# A minibinder against a Companilactobacillus dehydratase

The surface that this binder covers on beta-hydroxyacyl-ACP dehydratase from Companilactobacillus combines loops rich in aromatic residues, a partly hydrophobic helix and a strand with accessible backbone groups. The binder, 80 residues long, initially meets it with its first and third helices.

Target sequence: MTTKPENLIPQRYPFEFIDKFVRVEAGVEASAIKLISINEWFFSQDNPNNLIVPRPFVIEMMAQTGVGAILSLHEGENLNVFFGGIRNAMFFKDIVPGDVLNITVKMKKIKGKVGLGSGIVLRNEVVICKADLIFIIEG

Starting binder: QLFRFSLFSFPFVNYYSQQNGLSEDEEKKLEKVVHKFFTRMEKDSGGDPEKLKEAARRVFRTVFEAAEKIAKERRRRRRQ

Structure prediction before any mutation:
Amino acid sequence: MTTKPENLIPQRYPFEFIDKFVRVEAGVEASAIKLISINEWFFSQDNPNNLIVPRPFVIEMMAQTGVGAILSLHEGENLNVFFGGIRNAMFFKDIVPGDVLNITVKMKKIKGKVGLGSGIVLRNEVVICKADLIFIIEG
Amino acid sequence: QLFRFSLFSFPFVNYYSQQNGLSEDEEKKLEKVVHKFFTRMEKDSGGDPEKLKEAARRVFRTVFEAAEKIAKERRRRRRQ
Repeated sequence: MTTKPENLIPQRYPFEFIDKFVRVEAGVEASAIKLISINEWFFSQDNPNNLIVPRPFVIEMMAQTGVGAILSLHEGENLNVFFGGIRNAMFFKDIVPGDVLNITVKMKKIKGKVGLGSGIVLRNEVVICKADLIFIIEG
Repeated sequence: QLFRFSLFSFPFVNYYSQQNGLSEDEEKKLEKVVHKFFTRMEKDSGGDPEKLKEAARRVFRTVFEAAEKIAKERRRRRRQ
């Protein structure tokens, strides 16, 4: 399923950090694309190294993708999904303007109010970031 | 409104807490400070996207500095 983020997740401008969902399997997996523009607002005006995407924004991109996988399972319900934590985060390469990120989050387990997901970010089929994500589902 | 931004601040706090080896109690303190700080900035912004972006940049810097300060304090104690 290909869809706009607005159809699946509550985040809106200026905190919408993925450009579209390219695959959604409800409660199982979601994949999204983010194109990194030189005009991204999170490139700091105060930092001389401002052409590198700060790592917390990459984590947010994975988190929003995972929220899409969870909320697609519960369409029409008034659920809130909160970020519960990150484990084993690894950043292998810097992300710069011109990059196209392919973000995939696979849900390993959804048990009660807790979702456990595995996130991977690819650029040109190379793994550039991966992490385990914990989601809190509250309804 | 708050739910639209809550996911944003928690990844920052959790990431920097992990990188600096903060305890659960230290992380919770940081979460409260960041939540209060961001909530105030969001309210003062009146929903203006440019002010929200500025607030987010300040939260990012604040979280990083606070986590680093706590980590330095912990390293100093362990050497005693």

All structures and effects on binding described here are predicted by calculation, and none has been measured. Each design makes one or more swaps in the incumbent, the best binder so far, and is compared with it.

## 1. Phe10 to Leu

Swapping Phe10 to Leu in the binder's first helix makes no appreciable difference to the calculation. Either side chain rests against target Phe83, which suggests that this contact does not require an aromatic partner. The starting binder remains the incumbent.

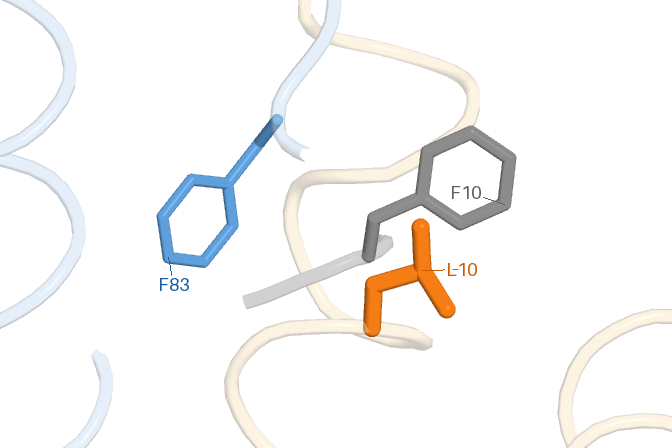
Phe10 to Leu beside target Phe83, with the old side chain in gray, the new one in orange and the target's residues in blue. Each close-up shows one of several predicted models, with close polar atoms joined by dashes; the text goes by what most predictions agree on, which may be fewer bonds.

## 2. Phe3 to Leu

Phe3 to Leu, in the loop before the first helix, comes out about level and is not kept. The phenylalanine only grazes target Phe82, and leucine finds no lasting partner, so there seems little to lose. Elsewhere, binder Phe10 gains contact with target Gly84.

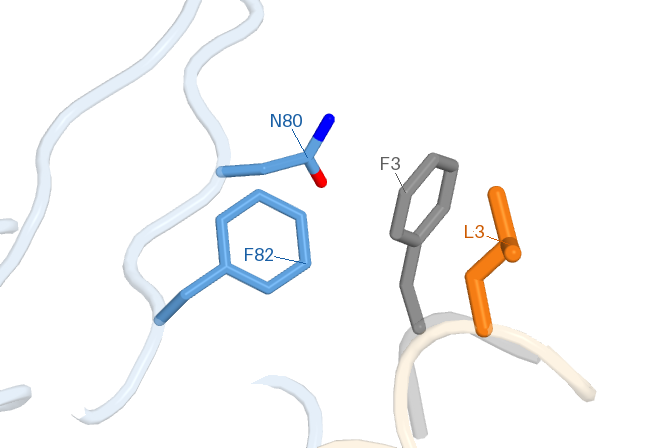
Phe3 to Leu, with target Asn80 and Phe82.

## 3. Phe5 to Ala and Phe60 to Glu

Together, Phe5 to Ala and Phe60 to Glu are neither favored nor disfavored, and the incumbent stays. In the first helix, alanine gives up contact with target Phe15, but binder Phe3 takes it up, perhaps compensating. In the third helix, Glu60 lies against target Arg55 and Pro56, whereas phenylalanine meets Pro54 and Pro56.

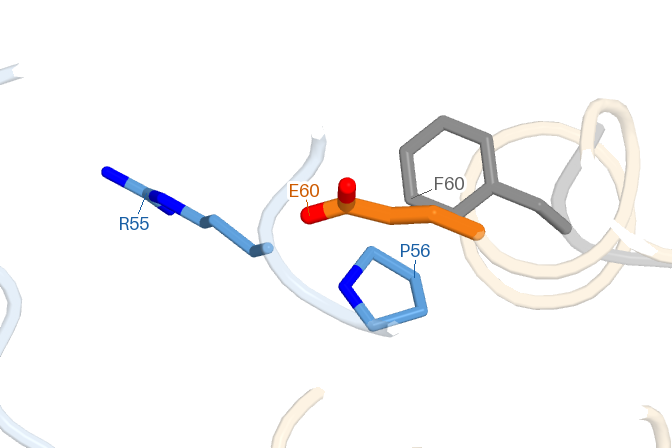
Phe60 to Glu near target Arg55 and Pro56, with the old binder laid onto the new pose.

## 4. Asn14 to Ser

Asn14 to Ser is favored by the calculation and gives a new incumbent. This first-helix residue keeps its hydrogen bond to the backbone of target Ile86 and its contact with Gly85, while letting go of Phe83. Binder Pro11 now reaches target Glu60. A shorter side chain may make the same bond while letting the helix settle more comfortably against the strand.

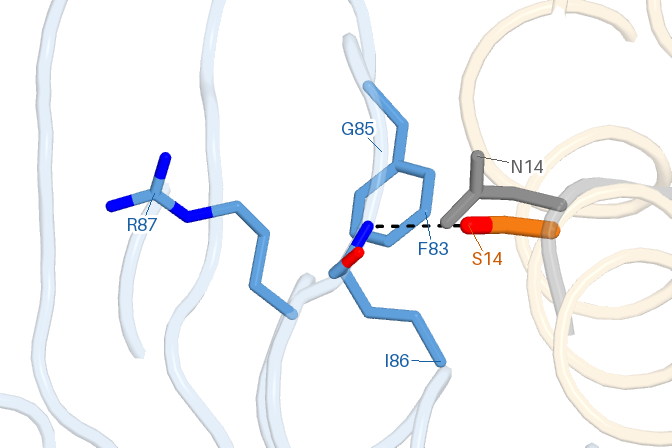
Asn14 to Ser, with target Phe83, Gly85, Ile86 and Arg87.

## 5. Phe3 to Tyr and Phe10 to Thr

Phe3 to Tyr and Phe10 to Thr yield a design that the calculation favors, and both are carried forward. Where binder Phe3 only brushes the surface, Tyr3 settles against target Gln11 and Phe15. Binder Thr10 retains target Phe83 and adds Gly84.

Farther along, binder Gln18 gains hydrogen bonds to the backbone of target Asn88 and Ala89, while binder Ala56 loses target Phe15. Better seating along the strand is a plausible cause, but neither swap can be credited alone.

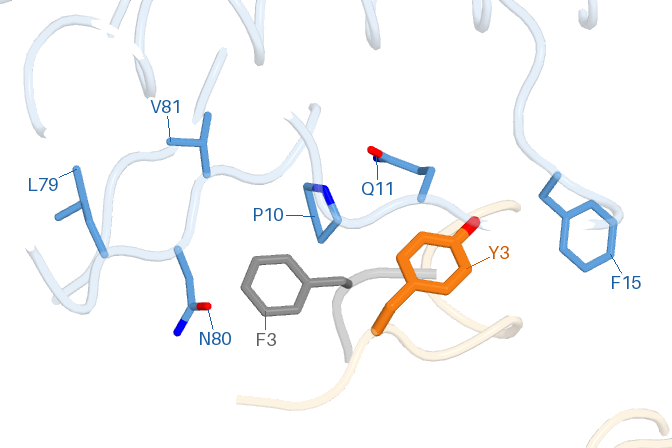
Phe3 to Tyr among target residues including Pro10, Gln11, Phe15 and Val81.

## 6. Lys53 to Tyr

Lys53 to Tyr, in the third helix, is disfavored and dropped. The lysine lies along target Tyr13, Pro14 and Trp41 and hydrogen-bonds to Tyr13. The new ring preserves the Pro14 and Trp41 contacts but loses Tyr13 altogether. Lysine probably suits this aromatic patch because it offers a flexible hydrocarbon stem ending in a hydrogen-bond donor.

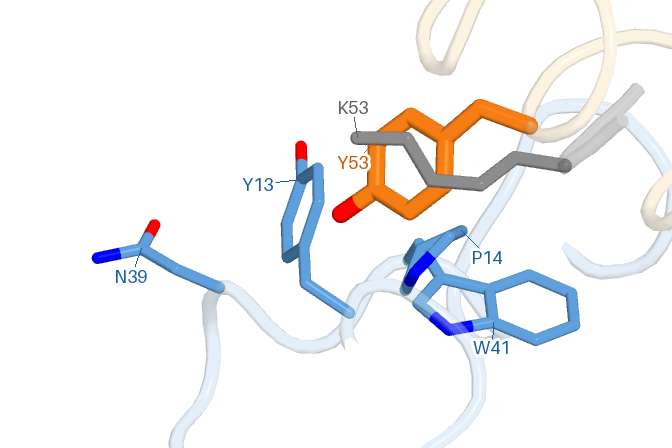
Lys53 to Tyr, with target Tyr13, Pro14, Asn39 and Trp41.

## 7. Tyr15 to Trp

Changing Tyr15 to Trp in the first helix is disfavored by the calculation, so tyrosine stays. Both rings touch target Arg55, Pro56, Ile59 and Ile86, but tryptophan forfeits the hydrogen bond to Arg55 and the contact with Phe91.

The binder also shifts. New contacts form with target Tyr13 and Phe15, while binder Tyr3, Phe12 and Tyr16 part from target Gln11, Phe57 and Pro56, respectively. The larger ring apparently cannot fit without disturbing its neighbors.

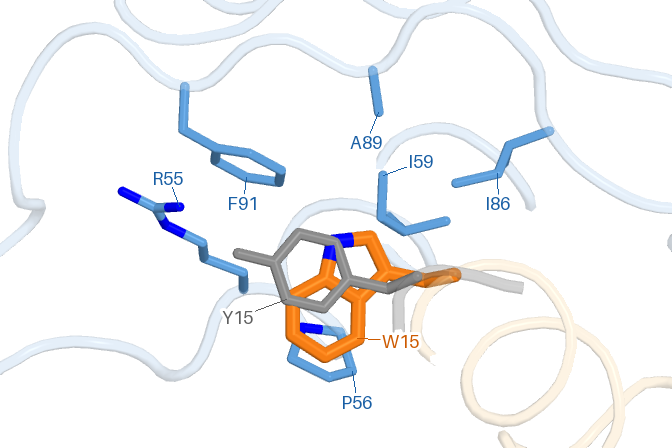
Tyr15 to Trp amid target Arg55, Pro56, Ile59, Ile86, Ala89 and Phe91.

## 8. Phe8 to Leu and Phe60 to Ile

With Phe8 to Leu and Phe60 to Ile, the design is favored and becomes the incumbent. Leu8, in the first helix, holds target Phe15 and Glu60 but releases Phe17 and Phe57. Binder Ile60 keeps target Pro54 and picks up Phe57.

At the binder's tip, Gln1 and Tyr3 reach target Pro10, and the backbone of Leu2 hydrogen-bonds to target Asn80. Smaller aliphatic groups may fit more easily among the target's rings, although the share of each swap is unknown.

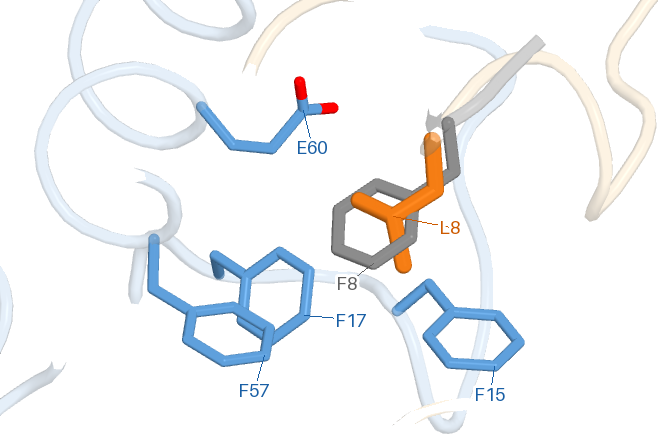
Phe8 to Leu, with target Phe15, Phe17, Phe57 and Glu60.

## 9. Leu2 to Phe and Gln18 to Tyr

The pairing of Leu2 to Phe with Gln18 to Tyr is disfavored, and neither is retained. In the binder's opening loop, Phe2 loses the backbone bond to target Asn80. In the first helix, Tyr18 spreads over target Ile86 through Ala89, keeping glutamine's hydrogen bond to the Ala89 backbone but losing that to Asn88.

The pose moves, and among other changes binder Thr10 leaves target Gly84. Wider coverage seems not to repay the lost bonds, though either swap could be responsible.

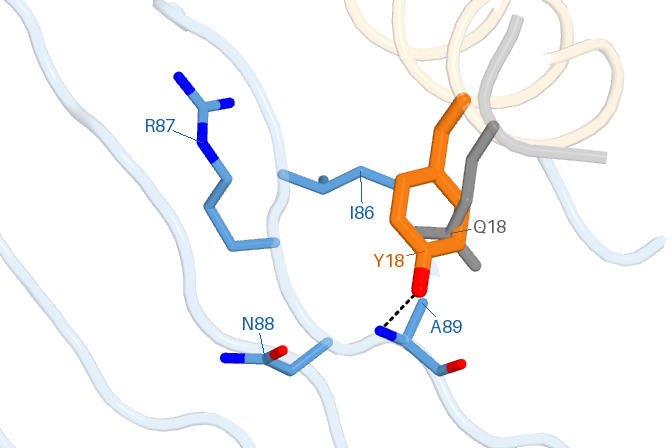
Gln18 to Tyr along target Ile86, Arg87, Asn88 and Ala89.

## 10. Ile60 to Val

Ile60 to Val leaves the prediction essentially unchanged, and isoleucine is kept. Valine, one carbon smaller, still meets target Phe57 but no longer Pro54, and binder Tyr3 loses target Phe15. The Pro54 contact appears dispensable.

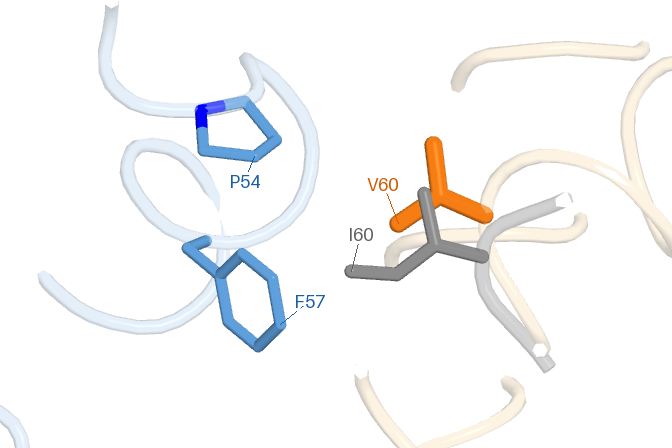
Ile60 to Val beside target Pro54 and Phe57.

## 11. Thr10 to Asn

For Thr10 to Asn, the calculation disfavors the new design, and the incumbent stands. Threonine sits against target Phe83 and Gly84; asparagine gives up Gly84 and hydrogen-bonds to the Phe83 backbone. Binder Leu7 moves from target Phe82 to Phe83, and the binder's tip loses target Pro10 and Asn80. The added bond may be worth less than the fit it displaces.

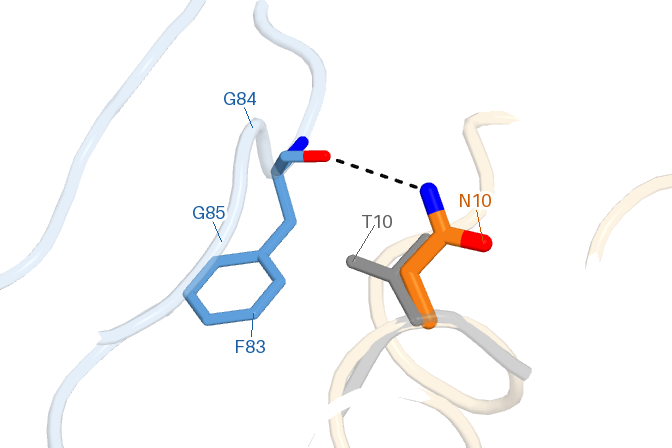
Thr10 to Asn, with target Phe83, Gly84 and Gly85.

## 12. Leu8 to Tyr and Arg61 to Lys

Leu8 to Tyr combined with Arg61 to Lys is disfavored and set aside. Tyrosine keeps leucine's contacts with target Phe15 and Glu60 and adds Gln11, which binder Tyr3 loses. The binder's tip also leaves target Pro10 and Asn80. Neither residue at third-helix position 61 has a stable partner on the target, so crowding by Tyr8 is a reasonable suspicion, although the swaps are not tested apart.

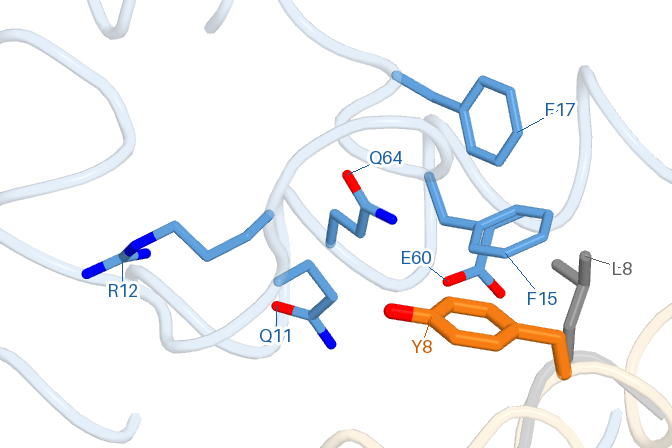
Leu8 to Tyr among target residues including Gln11, Phe15, Phe17 and Glu60.

## 13. Tyr3 to His and Leu7 to Glu

Tyr3 to His and Leu7 to Glu are jointly neutral in the calculation and are not adopted. Histidine stays with target Phe15 and trades Pro10 and Gln11 for a hydrogen bond to the Tyr13 backbone. In the first helix, Glu7 leans on target Phe82 as leucine does. Binder Leu2 loses its bond to target Asn80, and the gains and losses may simply cancel.

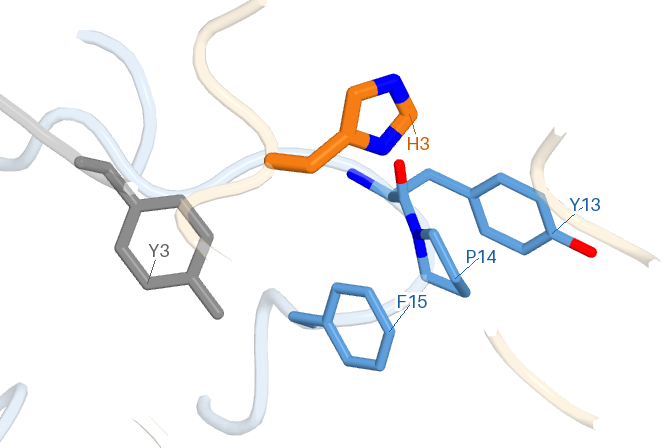
Tyr3 to His near target Tyr13, Pro14 and Phe15, with the old binder laid onto the new pose.

## 14. Gln18 to Ser

Shortening Gln18 to Ser is disfavored by the calculation, and glutamine remains. It touches target Asn88 and Ala89 and hydrogen-bonds to their backbone, whereas serine makes no persistent contact. Serine is polar too, but presumably too short to span the gap to the strand.

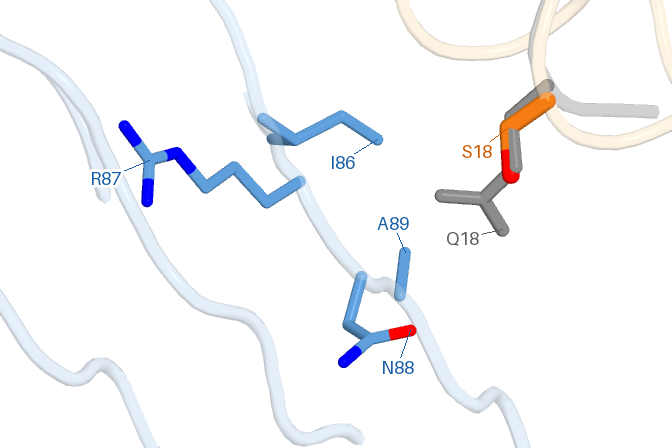
Gln18 to Ser, with target Ile86, Arg87, Asn88 and Ala89.

## 15. Lys53 to Phe and Arg61 to Lys

The design carrying Lys53 to Phe and Arg61 to Lys is strongly disfavored and is discarded. Phenylalanine keeps target Pro14 and Trp41 but loses both the packing and the hydrogen bond with Tyr13. Binder position 61 stays unengaged, while the opening loop loses target Pro10, Phe15 and Asn80.

The loss at target Tyr13 echoes design 6 and points toward position 53, though these paired swaps cannot establish why the penalty is so large.

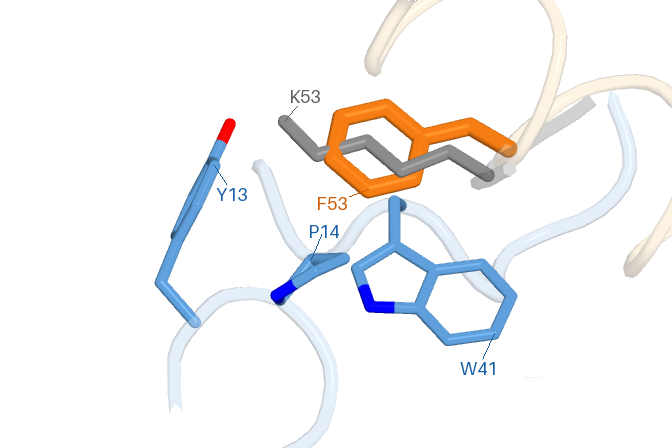
Lys53 to Phe beside target Tyr13, Pro14 and Trp41.

## 16. Phe5 to Leu and Gln18 to Ser

Phe5 to Leu and Gln18 to Ser are disfavored as a pair, leaving the incumbent in place. Leucine maintains the contact with target Phe15, but serine merely skims target Ile86 and lacks the bonds to Asn88 and Ala89. The binder's opening loop also loses target Pro10 and Asn80. Given design 14, serine could account for the result without any harm from leucine.

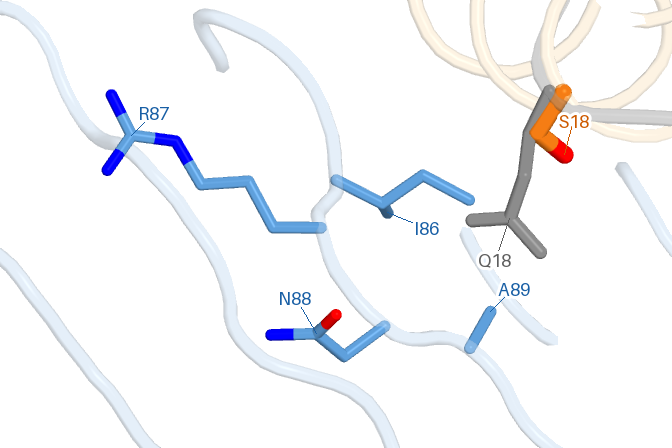
Gln18 to Ser alongside target Ile86 through Ala89.

## 17. Tyr15 to His

When the swap is Tyr15 to His, the calculation disfavors it and tyrosine is retained. Histidine touches the same target residues, Arg55, Pro56, Ile59 and Phe91, but makes no hydrogen bond to Arg55. Binder Gln18 also loses its packing against target Asn88. Since both a smaller and a larger ring lose the Arg55 bond, the placement of tyrosine's hydroxyl probably matters.

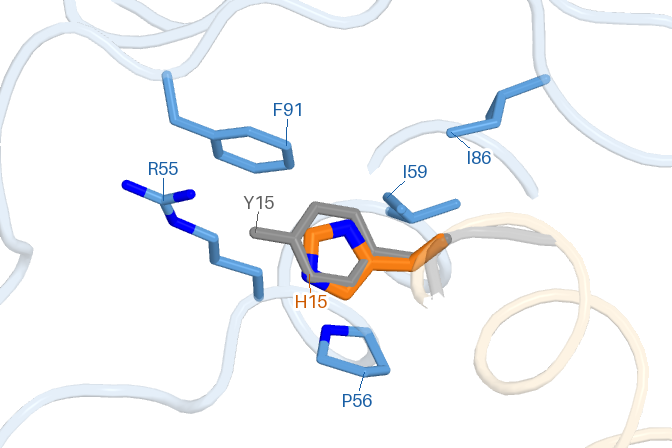
Tyr15 to His, with target Arg55, Pro56, Ile59, Ile86 and Phe91.

## 18. Pro11 to Ser

Pro11 to Ser, in the first helix, is favored by the calculation and joins the incumbent. Serine keeps proline's contacts with target Ile59 and Glu60, gives up Phe83, and adds a hydrogen bond to Glu60 that proline cannot donate.

Binder Tyr3, Leu7 and Leu8 gain target Phe82, Phe83 and Phe17, respectively, while the opening loop releases target Pro10 and Asn80. The benefit may come from the new bond, from relieving proline's constraint on the helix, or from both.

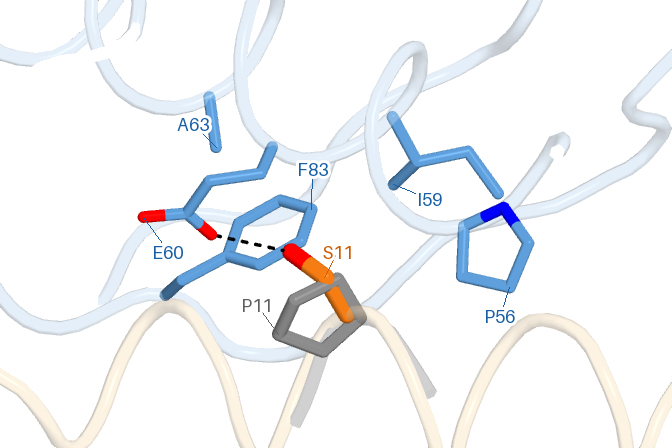
Pro11 to Ser amid target Pro56, Ile59, Glu60, Ala63 and Phe83.

## 19. Leu7 to Asn

Leu7 to Asn produces a favored design, which takes over as the incumbent. Leucine lies against target Phe82 and Phe83; asparagine keeps only Phe83 but hydrogen-bonds to its backbone, a natural pairing for an amide beside a strand.

Elsewhere, binder Tyr15 regains its bond to target Arg55, binder Arg61 forms a salt bridge with target Asp46, and the backbone of binder Leu8 loses a bond to target Glu60. The predicted gain may therefore extend beyond the swapped residue.

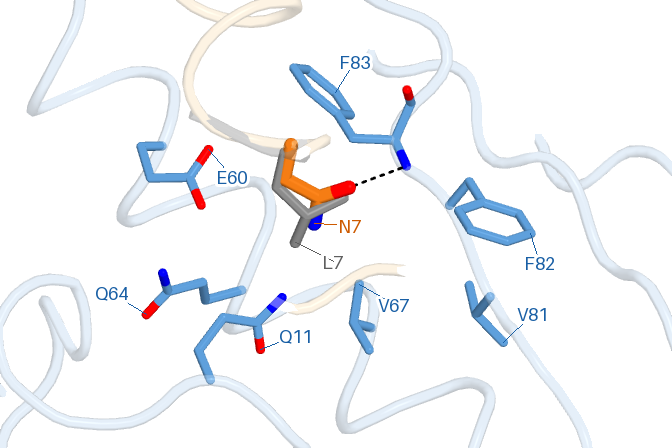
Leu7 to Asn among target residues including Glu60, Val81, Phe82 and Phe83.

## What the target wants from a binder

Design 19 is the best overall, strongly favored over the starting binder, and its interface is predicted with confidence. It carries Phe3 to Tyr, Leu7 to Asn, Phe8 to Leu, Phe10 to Thr, Pro11 to Ser, Asn14 to Ser and Phe60 to Ile.

Final binder: QLYRFSNLSTSFVSYYSQQNGLSEDEEKKLEKVVHKFFTRMEKDSGGDPEKLKEAARRVIRTVFEAAEKIAKERRRRRRQ

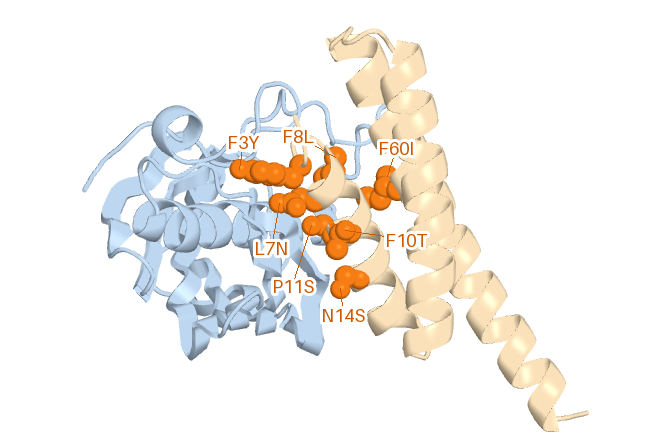
The final complex, with the target in pale blue, the binder in pale orange and the side chains that differ from the start as orange spheres.

Along the target's strand, the predictions favor polar side chains sized to reach the backbone: binder Asn7 for target Phe83, Ser14 for Ile86 and Gln18 for Ala89. Against the target's helix, they favor hydroxyl groups, with binder Ser11 bonding to target Glu60 and binder Tyr15 to target Arg55. At target Tyr13, Pro14 and Trp41, they prefer binder Lys53, which both packs and donates a hydrogen bond.

Hydrophobic binder residues, including Leu8, Phe12, Leu52 and Ile60, cover the patch around target Phe15, Pro56 and Phe57. Binder Leu8 and Ile60 are favored as a pair, as are Tyr3 and Thr10, while positions 3, 5 and 60 appear fairly tolerant.

The predictions argue against aromatic rings at binder position 53, tryptophan or histidine at 15, serine at 18 and asparagine at 10. Tyrosine at 8 or 18 is suspect, though only from paired swaps. Neither added bulk nor an added hydrogen bond is reliably favored on this surface, and a side chain seems to do best when it reaches its partner while the rest of the helix stays seated.